# Editing a nanobody against a bacterial nucleoside triphosphate pyrophosphatase

The target was a bacterial nucleoside triphosphate pyrophosphatase, or possibly one domain of it: MGIILASSSPRRKKILEDLGYNFKCISPNIDESNNDNLESIDYVLRISESKASHVWRGYKDSHVLSGDTIIDFNGEIIGKPSSNNEAFKIIDKLSNKTHSVISGLSLFYDGKAITIFDKTDVTFKKLSKSIIENYIESFDVLDKAGAYNIEDAENILIKHIDGCYNNIVGFPLKKFKMSKIKTILDNL

The starting binder was a nanobody of 119 residues: QVQLVESGGGLVQAGGSLRLSCAASGSIAGATQAGWYRQAPGKQRELVAAIKGGGSTKYADSVKGRFTISRDNAKNTVYLQMNSLKPGDTAVYYCNLKWREGSVRYSYWGQGTQVTVSS

Backbone model:
């Protein structure tokens, strides 16, 4: 009986490794469409559980951990841009504003799930057109929700972060450390 | 900890009816939601019907008017009455119960029961 991380995220893998857990990784493959028009928190909770349960059905003797991360701006889930022009529009929309990064984390084992989440508020600097264009030219933005990741954006786009940094990375570490999920994994 | 056991599945001709039951090993009175999901081969698991603790219900568009979810808290059982069955309803059907404790969400699943609708 072991731990499976149902994620292809190198950053979630790294965080779980740094916490001292032994596990294997299996990429989940589920439909992440928001066909039910769920609110942001409910969406993240559902997708986190769905990824974990999907992998667990193939490894029923294991404890499967998975997560999901989204950006919420004024109730809208901000996805990945399809082009550099869309990336520009996204970053410009967030300029001088605060958006929320919401990460869920789900543990699925023995036919049951425990799911937690955390919310980190990120405020962008007031950004000129040239700053946005230079950012998009310098970094890969098309595979990232909100057209940024924290490591690339921290000194260029971001004015202020209120909350857990690792939650932005994709793992709600502060909430995890206080959770029943951590207790269960530690007792394996 | 709650265990769920589904029953009532089987082979039925199109136009027929089945009633699925989900027996819980403990009280279901505190559950925030009870529901039925289904998964056909090669497809993702989808919500079929849900009933919240206050009694409100939700149905997938494909089953509205044909399926009815109910719960019996005294028997700790959740039901899905399936009428006017179609070949497209063929799937494994799973019972689900959800609880909330503050901001933490708990979810419990049964092992599933096969429903096969022949034309």

Residues are numbered sequentially along each chain, not by an antibody scheme. Every structure was computed, and every verdict on binding came from a predicted score for the interface, with nothing measured.

The site included a target strand running from Lys112 to Phe117, with helix residues Leu45 and Glu49 nearby. The binder's CDR3 lay along this strand. Binder Arg105, Ser107 and the framework residue Trp109 made backbone hydrogen bonds to target Thr115, Ala113 and Gly111, respectively, as in the pairing of β-strands. Binder framework residues Gln1, Gln44 and Arg45 also touched the target.

Each candidate was made by editing the best design so far and was compared with it.

## Val104 to Lys

Changing binder Val104 to Lys was predicted to be severely damaging. This CDR3 valine had packed against target Ile116, whereas the candidate could not be placed on the target with confidence. Valine is compact, hydrophobic and well suited to a strand, so a long, charged lysine was probably a poor substitute beside isoleucine. Val104 stayed.

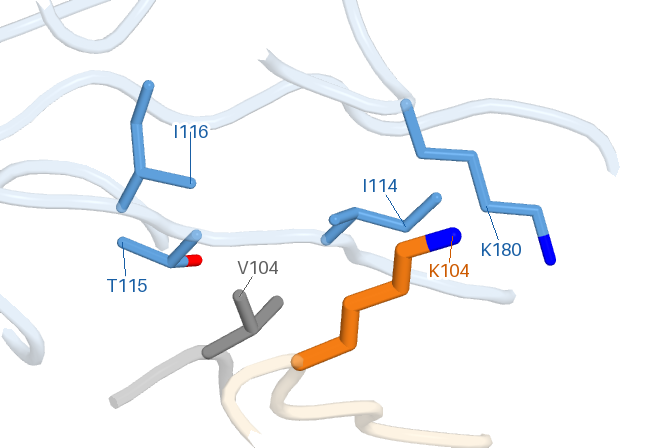
Val104 to Lys, overlaid on the earlier design's pose near target Ile114, Ile116 and Lys180, with the old side chain gray, the new one orange and target residues blue. Throughout, dashed lines are the polar contacts of just the one model drawn; the text goes by what most predictions agree on, which may be fewer bonds.

## Tyr106 to Trp

Replacing Tyr106 with Trp, also in CDR3, was tolerated by the score. The larger ring kept the packing against target Ile114 and reached target Lys180, while binder Val104 also came against Ile114. There seemed to be room for a bigger aromatic group, but the added contact brought no advantage, and the edit was not kept.

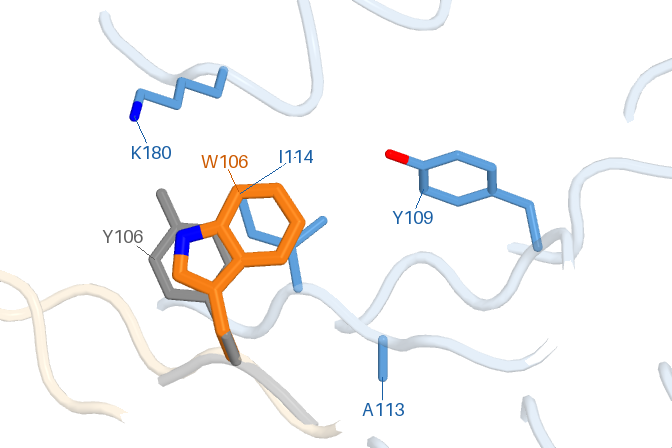
Tyr106 to Trp, with target Tyr109, Ala113, Ile114 and Lys180.

## Ser103 to Gly and Val104 to Arg

With Ser103 changed to Gly and Val104 to Arg, the binder was far less likely to bind, by the model. Ser103 had only grazed target Thr115 and Phe117, and Val104 had rested on target Ile116; the candidate had no reliable pose. A positive charge at 104 was the natural suspect, given the lysine result, although glycine could also have loosened the loop. Both edits were dropped.

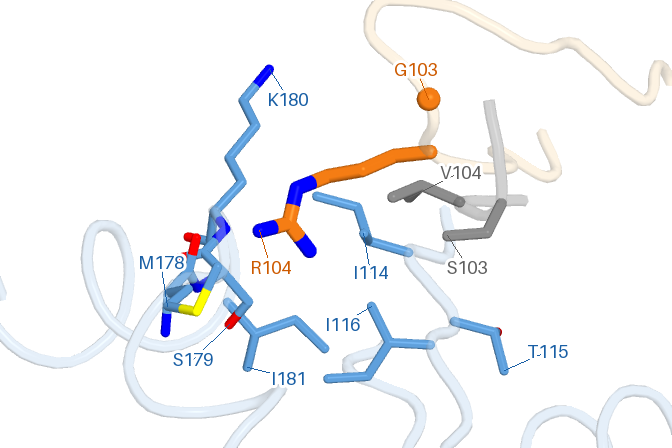
Ser103 to Gly and Val104 to Arg, overlaid on the earlier design's pose near target Ile114, Thr115, Ile116 and Lys180.

## Lys98 to Leu and Tyr106 to Asp

The CDR3 pair Lys98 to Leu and Tyr106 to Asp left the score about level. Position 98 lost its faint contact with target Glu49, and Asp106 merely brushed target Ala113 and Ile114, where tyrosine had packed on the latter. Elsewhere, binder Arg100 gained a salt bridge to target Asp42 and packing on target Leu45, and binder Ser103 bonded to the backbone of target Phe117. Binder Arg45 left target Arg57. The gains may have offset the missing ring. Neither edit was carried forward.

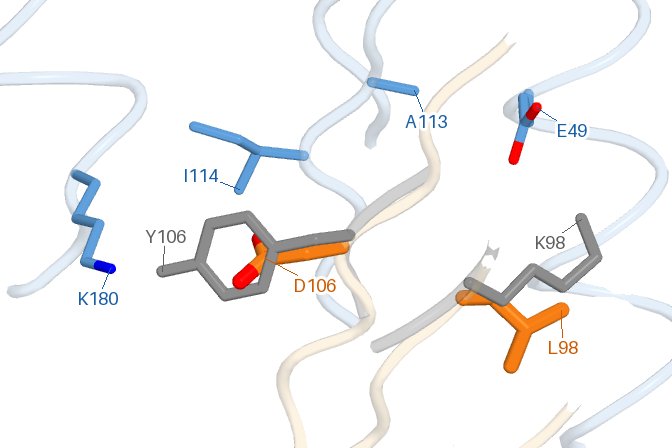
Lys98 to Leu and Tyr106 to Asp, with target Glu49, Ala113, Ile114 and Lys180.

## Ser103 to Asn and Val104 to Lys

Combining Ser103 to Asn with Val104 to Lys gave a greatly inferior score. In place of the light touch on target Thr115 and Phe117 and the packing on target Ile116, the model offered no trustworthy arrangement. Lys104 had done the same alone, so the result showed only that asparagine did not rescue it. The pair was discarded.

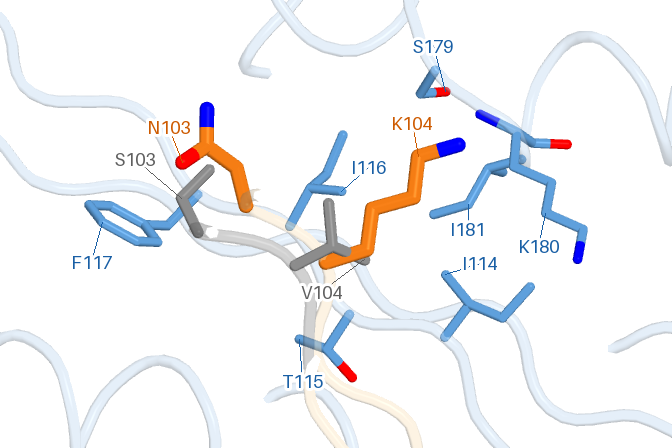
Ser103 to Asn and Val104 to Lys, overlaid on the earlier design's pose near target Ile116, Phe117 and Lys180.

## Tyr108 to Leu

At the end of CDR3, Tyr108 to Leu was predicted to be advantageous. Leucine packed against target Lys112, as tyrosine had. Binder Ser103 now packed on target Phe117, while binder Gln44 and Arg45 lost their packing on target Ile30 and Arg57, respectively. Removing the bulky ring may have let CDR3 settle better along the strand. This candidate became the best design so far.

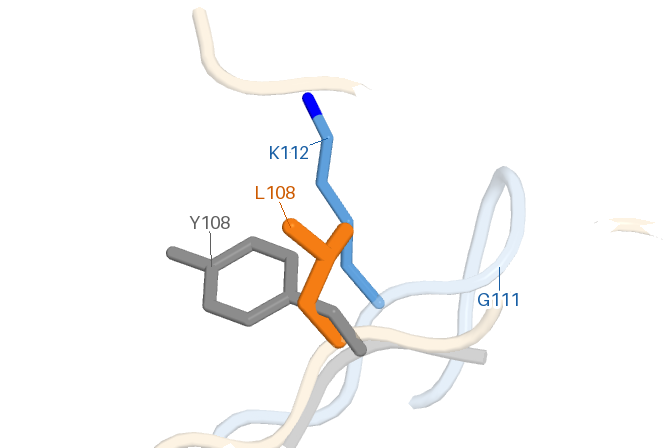
Tyr108 to Leu, with target Gly111 and Lys112.

## Arg105 to Gln

Changing Arg105 to Gln made binding more likely, by the model. Glutamine preserved both the packing on target Leu45 and the backbone hydrogen bond to target Thr115. The differences lay elsewhere: binder Lys98 formed a salt bridge with target Glu49, binder Lys58 in CDR2 packed on target Asp36 and bonded to its backbone, and binder Leu108 eased away from target Lys112.

A shorter, neutral but still polar side chain may have fitted more comfortably beside the helix. Gln105 joined Leu108 in the best design so far.

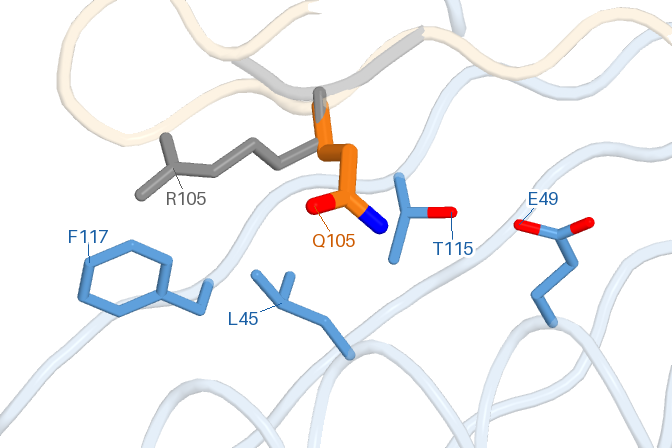
Arg105 to Gln, with target Leu45, Glu49, Thr115 and Phe117.

## Lys58 to Arg

Exchanging Lys58 for Arg made no appreciable difference to the score. Lysine had held target Asp36 through packing, a salt bridge and a hydrogen bond to its backbone; arginine, despite the same charge, only skimmed target Leu38. Binder Tyr106 also lost its hydrogen bond and packing with target Lys180, while binder Gln44 gained a bond to the backbone of target Asn29. The Asp36 contact therefore appeared dispensable. Lys58 was retained.

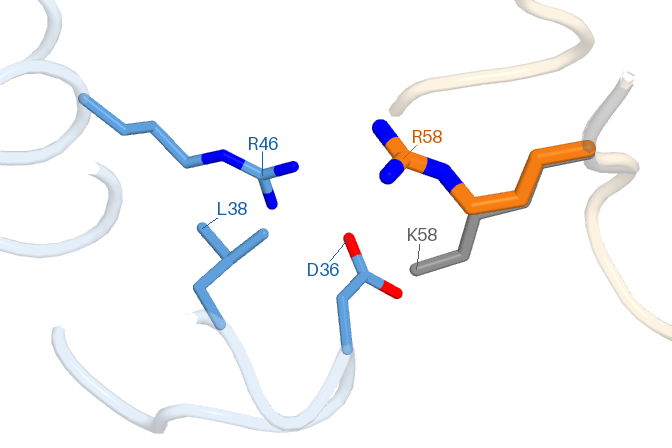
Lys58 to Arg, with target Asp36, Leu38 and Arg46.

## Ser107 to Asn

The CDR3 edit Ser107 to Asn was predicted to be highly damaging. Yet asparagine kept serine's hydrogen bond to target Glu49 and its backbone bond to target Ala113, and even packed on Glu49. The losses were elsewhere: the salt bridge from binder Lys98 to Glu49, the packing of binder Lys58 on target Asp36, and the hydrogen bond from binder Tyr106 to target Lys180. The larger amide may have crowded the space between strand and helix. Serine remained.

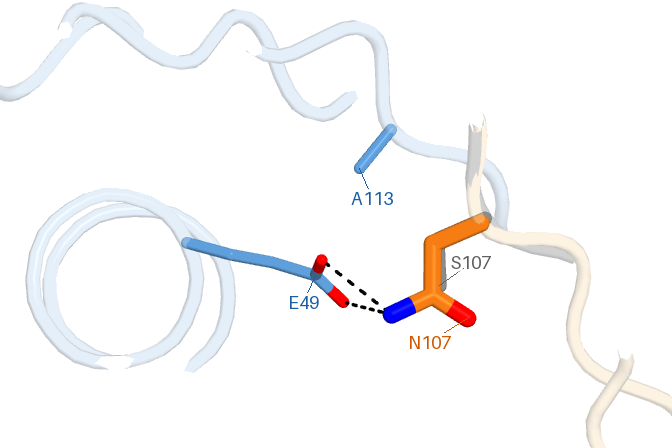
Ser107 to Asn, with target Glu49 and Ala113.

## Lys98 to Leu and Ser103 to Asp

Together, Lys98 to Leu and Ser103 to Asp were superior by the score. Leucine gave up the salt bridge to target Glu49 and scarcely touched it. Aspartate kept serine's packing on target Phe117, but lost the backbone bond to that residue and the hydrogen bond to target Lys175. Binder Arg100 left target Leu45, and binder Gln44 gained a bond to the backbone of target Asn29.

These contacts, mostly losses, did not explain the improvement, and neither edit could be credited alone. Both entered the best design so far.

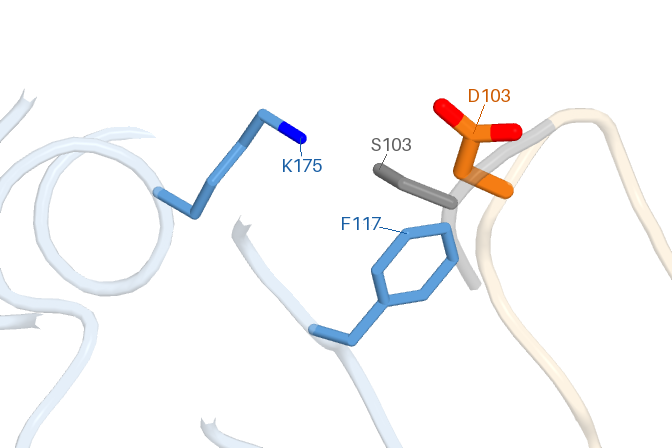
Ser103 to Asp, with target Phe117 and Lys175.

## Trp99 to Phe and Asp103 to Tyr

Trp99 to Phe with Asp103 to Tyr was predicted to be tolerated, without gain. Neither aromatic residue at CDR3 position 99 made lasting contact with the target. Where aspartate had packed only on target Phe117, Tyr103 spread across Ile116, Phe117 and Lys175 and restored the backbone bond to Phe117. Binder Arg100 and Leu108 also regained their packing on target Leu45 and Lys112, respectively. A broader interface did not improve the prediction, and the edits were set aside.

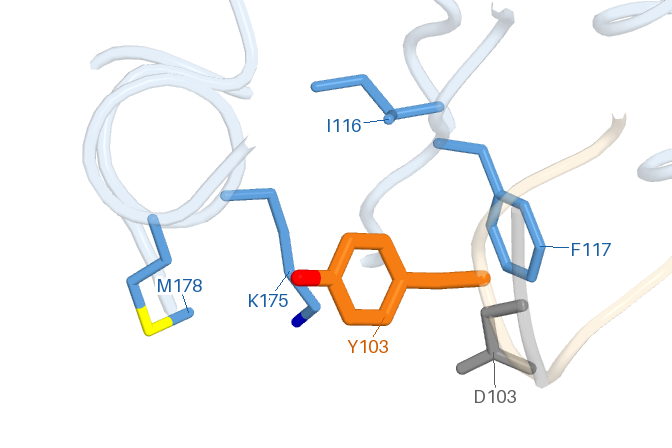
Asp103 to Tyr, with target Ile116, Phe117, Lys175 and Met178.

## Leu108 to Pro

Turning Leu108 into Pro made the binder much less likely to bind, by the model. Both residues made only glancing contact with target Gly111 and Lys112, and the candidate even gained a backbone bond between binder Asp103 and target Phe117. The cause probably lay in the binder's main chain. Proline lacks an amide hydrogen and restricts backbone angles, which could strain the strand between binder Ser107 and Trp109. Leucine was kept.

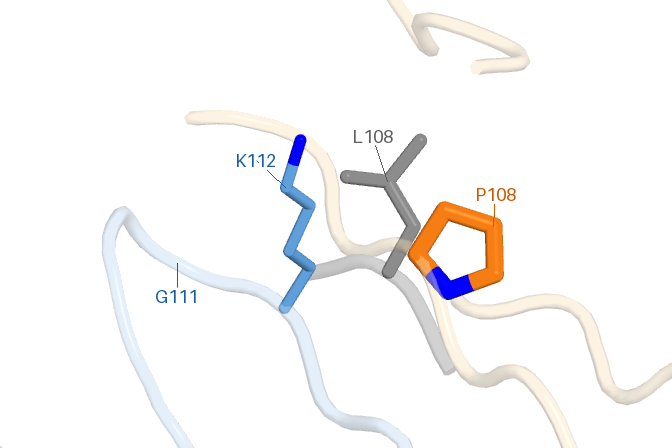
Leu108 to Pro, with target Gly111 and Lys112.

## Gln105 to Leu

Substituting Leu for Gln105 proved inferior by the score. The packing on target Leu45 and the backbone bond to target Thr115 both survived, so the contacts gave no clear reason. Since glutamine outperformed both arginine and leucine, this position may suit a neutral side chain with a polar tip. Gln105 stayed.

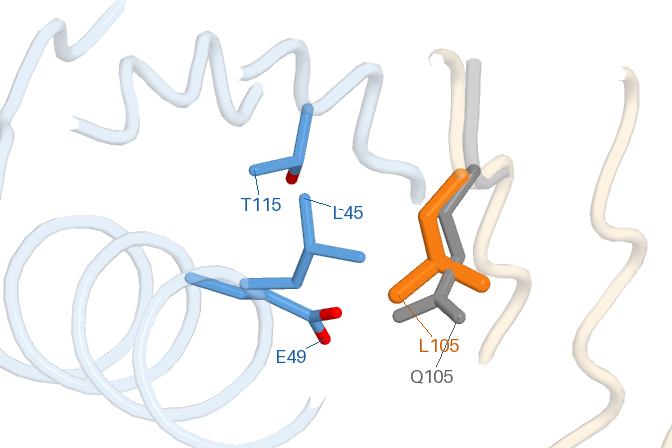
Gln105 to Leu, with target Leu45, Glu49 and Thr115.

## Leu108 to Asn

Leu108 to Asn was predicted to be neutral. Like leucine, asparagine sat at the fringe of target Gly111 and Lys112. This suggested that leucine's earlier advantage owed more to the removal of tyrosine than to hydrophobic packing. The edit was not adopted.

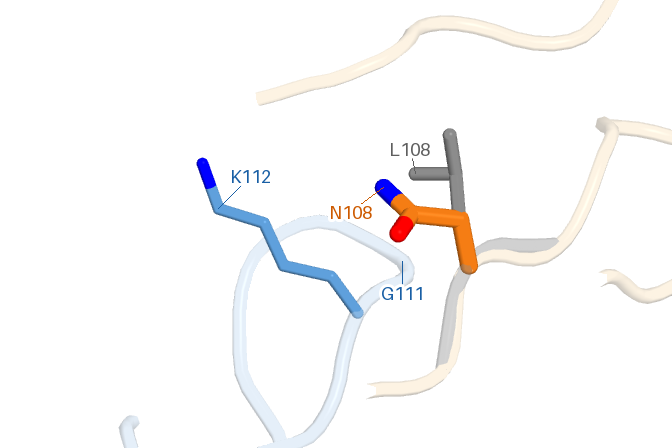
Leu108 to Asn, with target Gly111 and Lys112.

## Leu98 to Asn and Ser107 to Gly

A candidate carrying Leu98 to Asn and Ser107 to Gly was less likely to bind, by the model. Position 98 remained in marginal contact with target Glu49. Glycine kept the backbone bond to target Ala113 but, lacking a hydroxyl, lost the hydrogen bond to Glu49. That loss and a more flexible strand were plausible causes, though a contribution from Asn98 could not be excluded. Neither edit was kept.

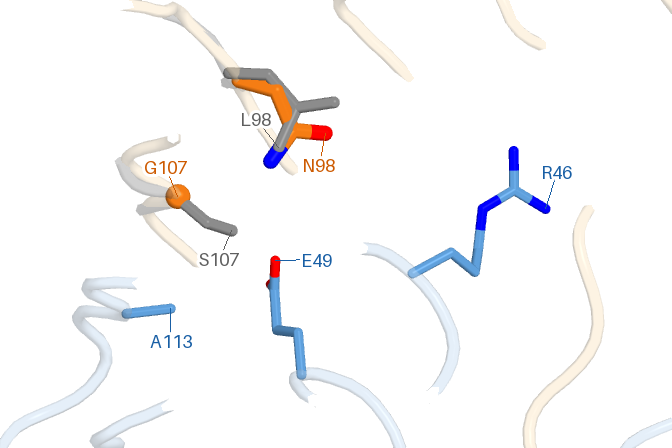
Leu98 to Asn and Ser107 to Gly, with target Arg46, Glu49 and Ala113.

## Ser107 to Asn

Ser107 to Asn, now alongside Leu98 and Asp103, was far inferior by the score. The backbone bond to target Ala113 persisted and binder Arg100 gained packing on target Leu45, but this time the hydrogen bond to target Glu49 disappeared. Asparagine had thus fared badly both with and without that bond, pointing to its size or shape as the likelier problem. Ser107 was retained.

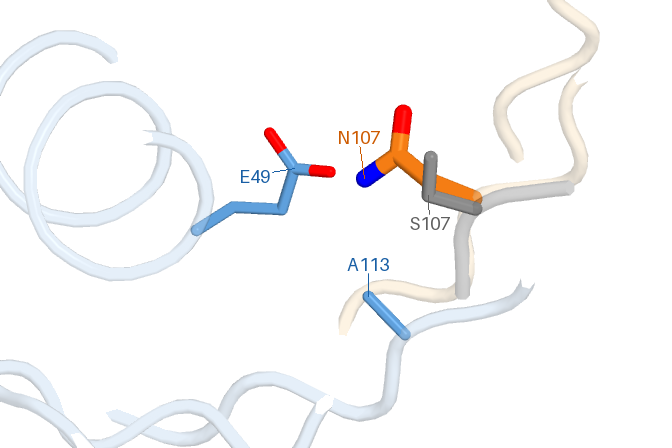
Ser107 to Asn in the design carrying Leu98 and Asp103, with target Glu49 and Ala113.

## The resulting design

The best design overall carried Lys98 to Leu, Ser103 to Asp, Arg105 to Gln and Tyr108 to Leu. It was far superior to the start by the score, and its interface was predicted with confidence.

Its sequence was: QVQLVESGGGLVQAGGSLRLSCAASGSIAGATQAGWYRQAPGKQRELVAAIKGGGSTKYADSVKGRFTISRDNAKNTVYLQMNSLKPGDTAVYYCNLLWREGDVQYSLWGQGTQVTVSS

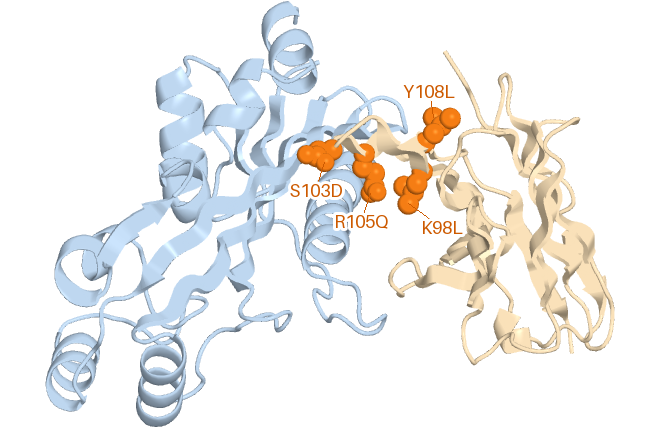
The whole final complex, with the target pale blue, the binder pale orange and the side chains that differ from the start as orange spheres.

## What this target wants from a binder

The predictions favored a CDR3 paired along the target strand, with backbone bonds from binder positions 105, 107 and 109 to target Thr115, Ala113 and Gly111. On that scaffold they favored a compact, hydrophobic valine at 104 against target Ile116, a neutral, polar glutamine at 105 beside target Leu45, and a small serine at 107 bonding to target Glu49. Binder Trp109, never edited, also bonded to Glu49 and packed on target Phe108.

Other positions were more permissive. Binder position 106 accepted tyrosine or tryptophan against target Ile114, and even aspartate in a paired edit. Position 108 did equally well with leucine or asparagine, and Leu98 and Asp103 were favored as a pair.

The predictions argued against long, positive side chains at 104, arginine or leucine at 105, asparagine and possibly glycine at 107, and proline or tyrosine at 108. Extra contacts around the edges counted for less than side chains that fitted the paired strand.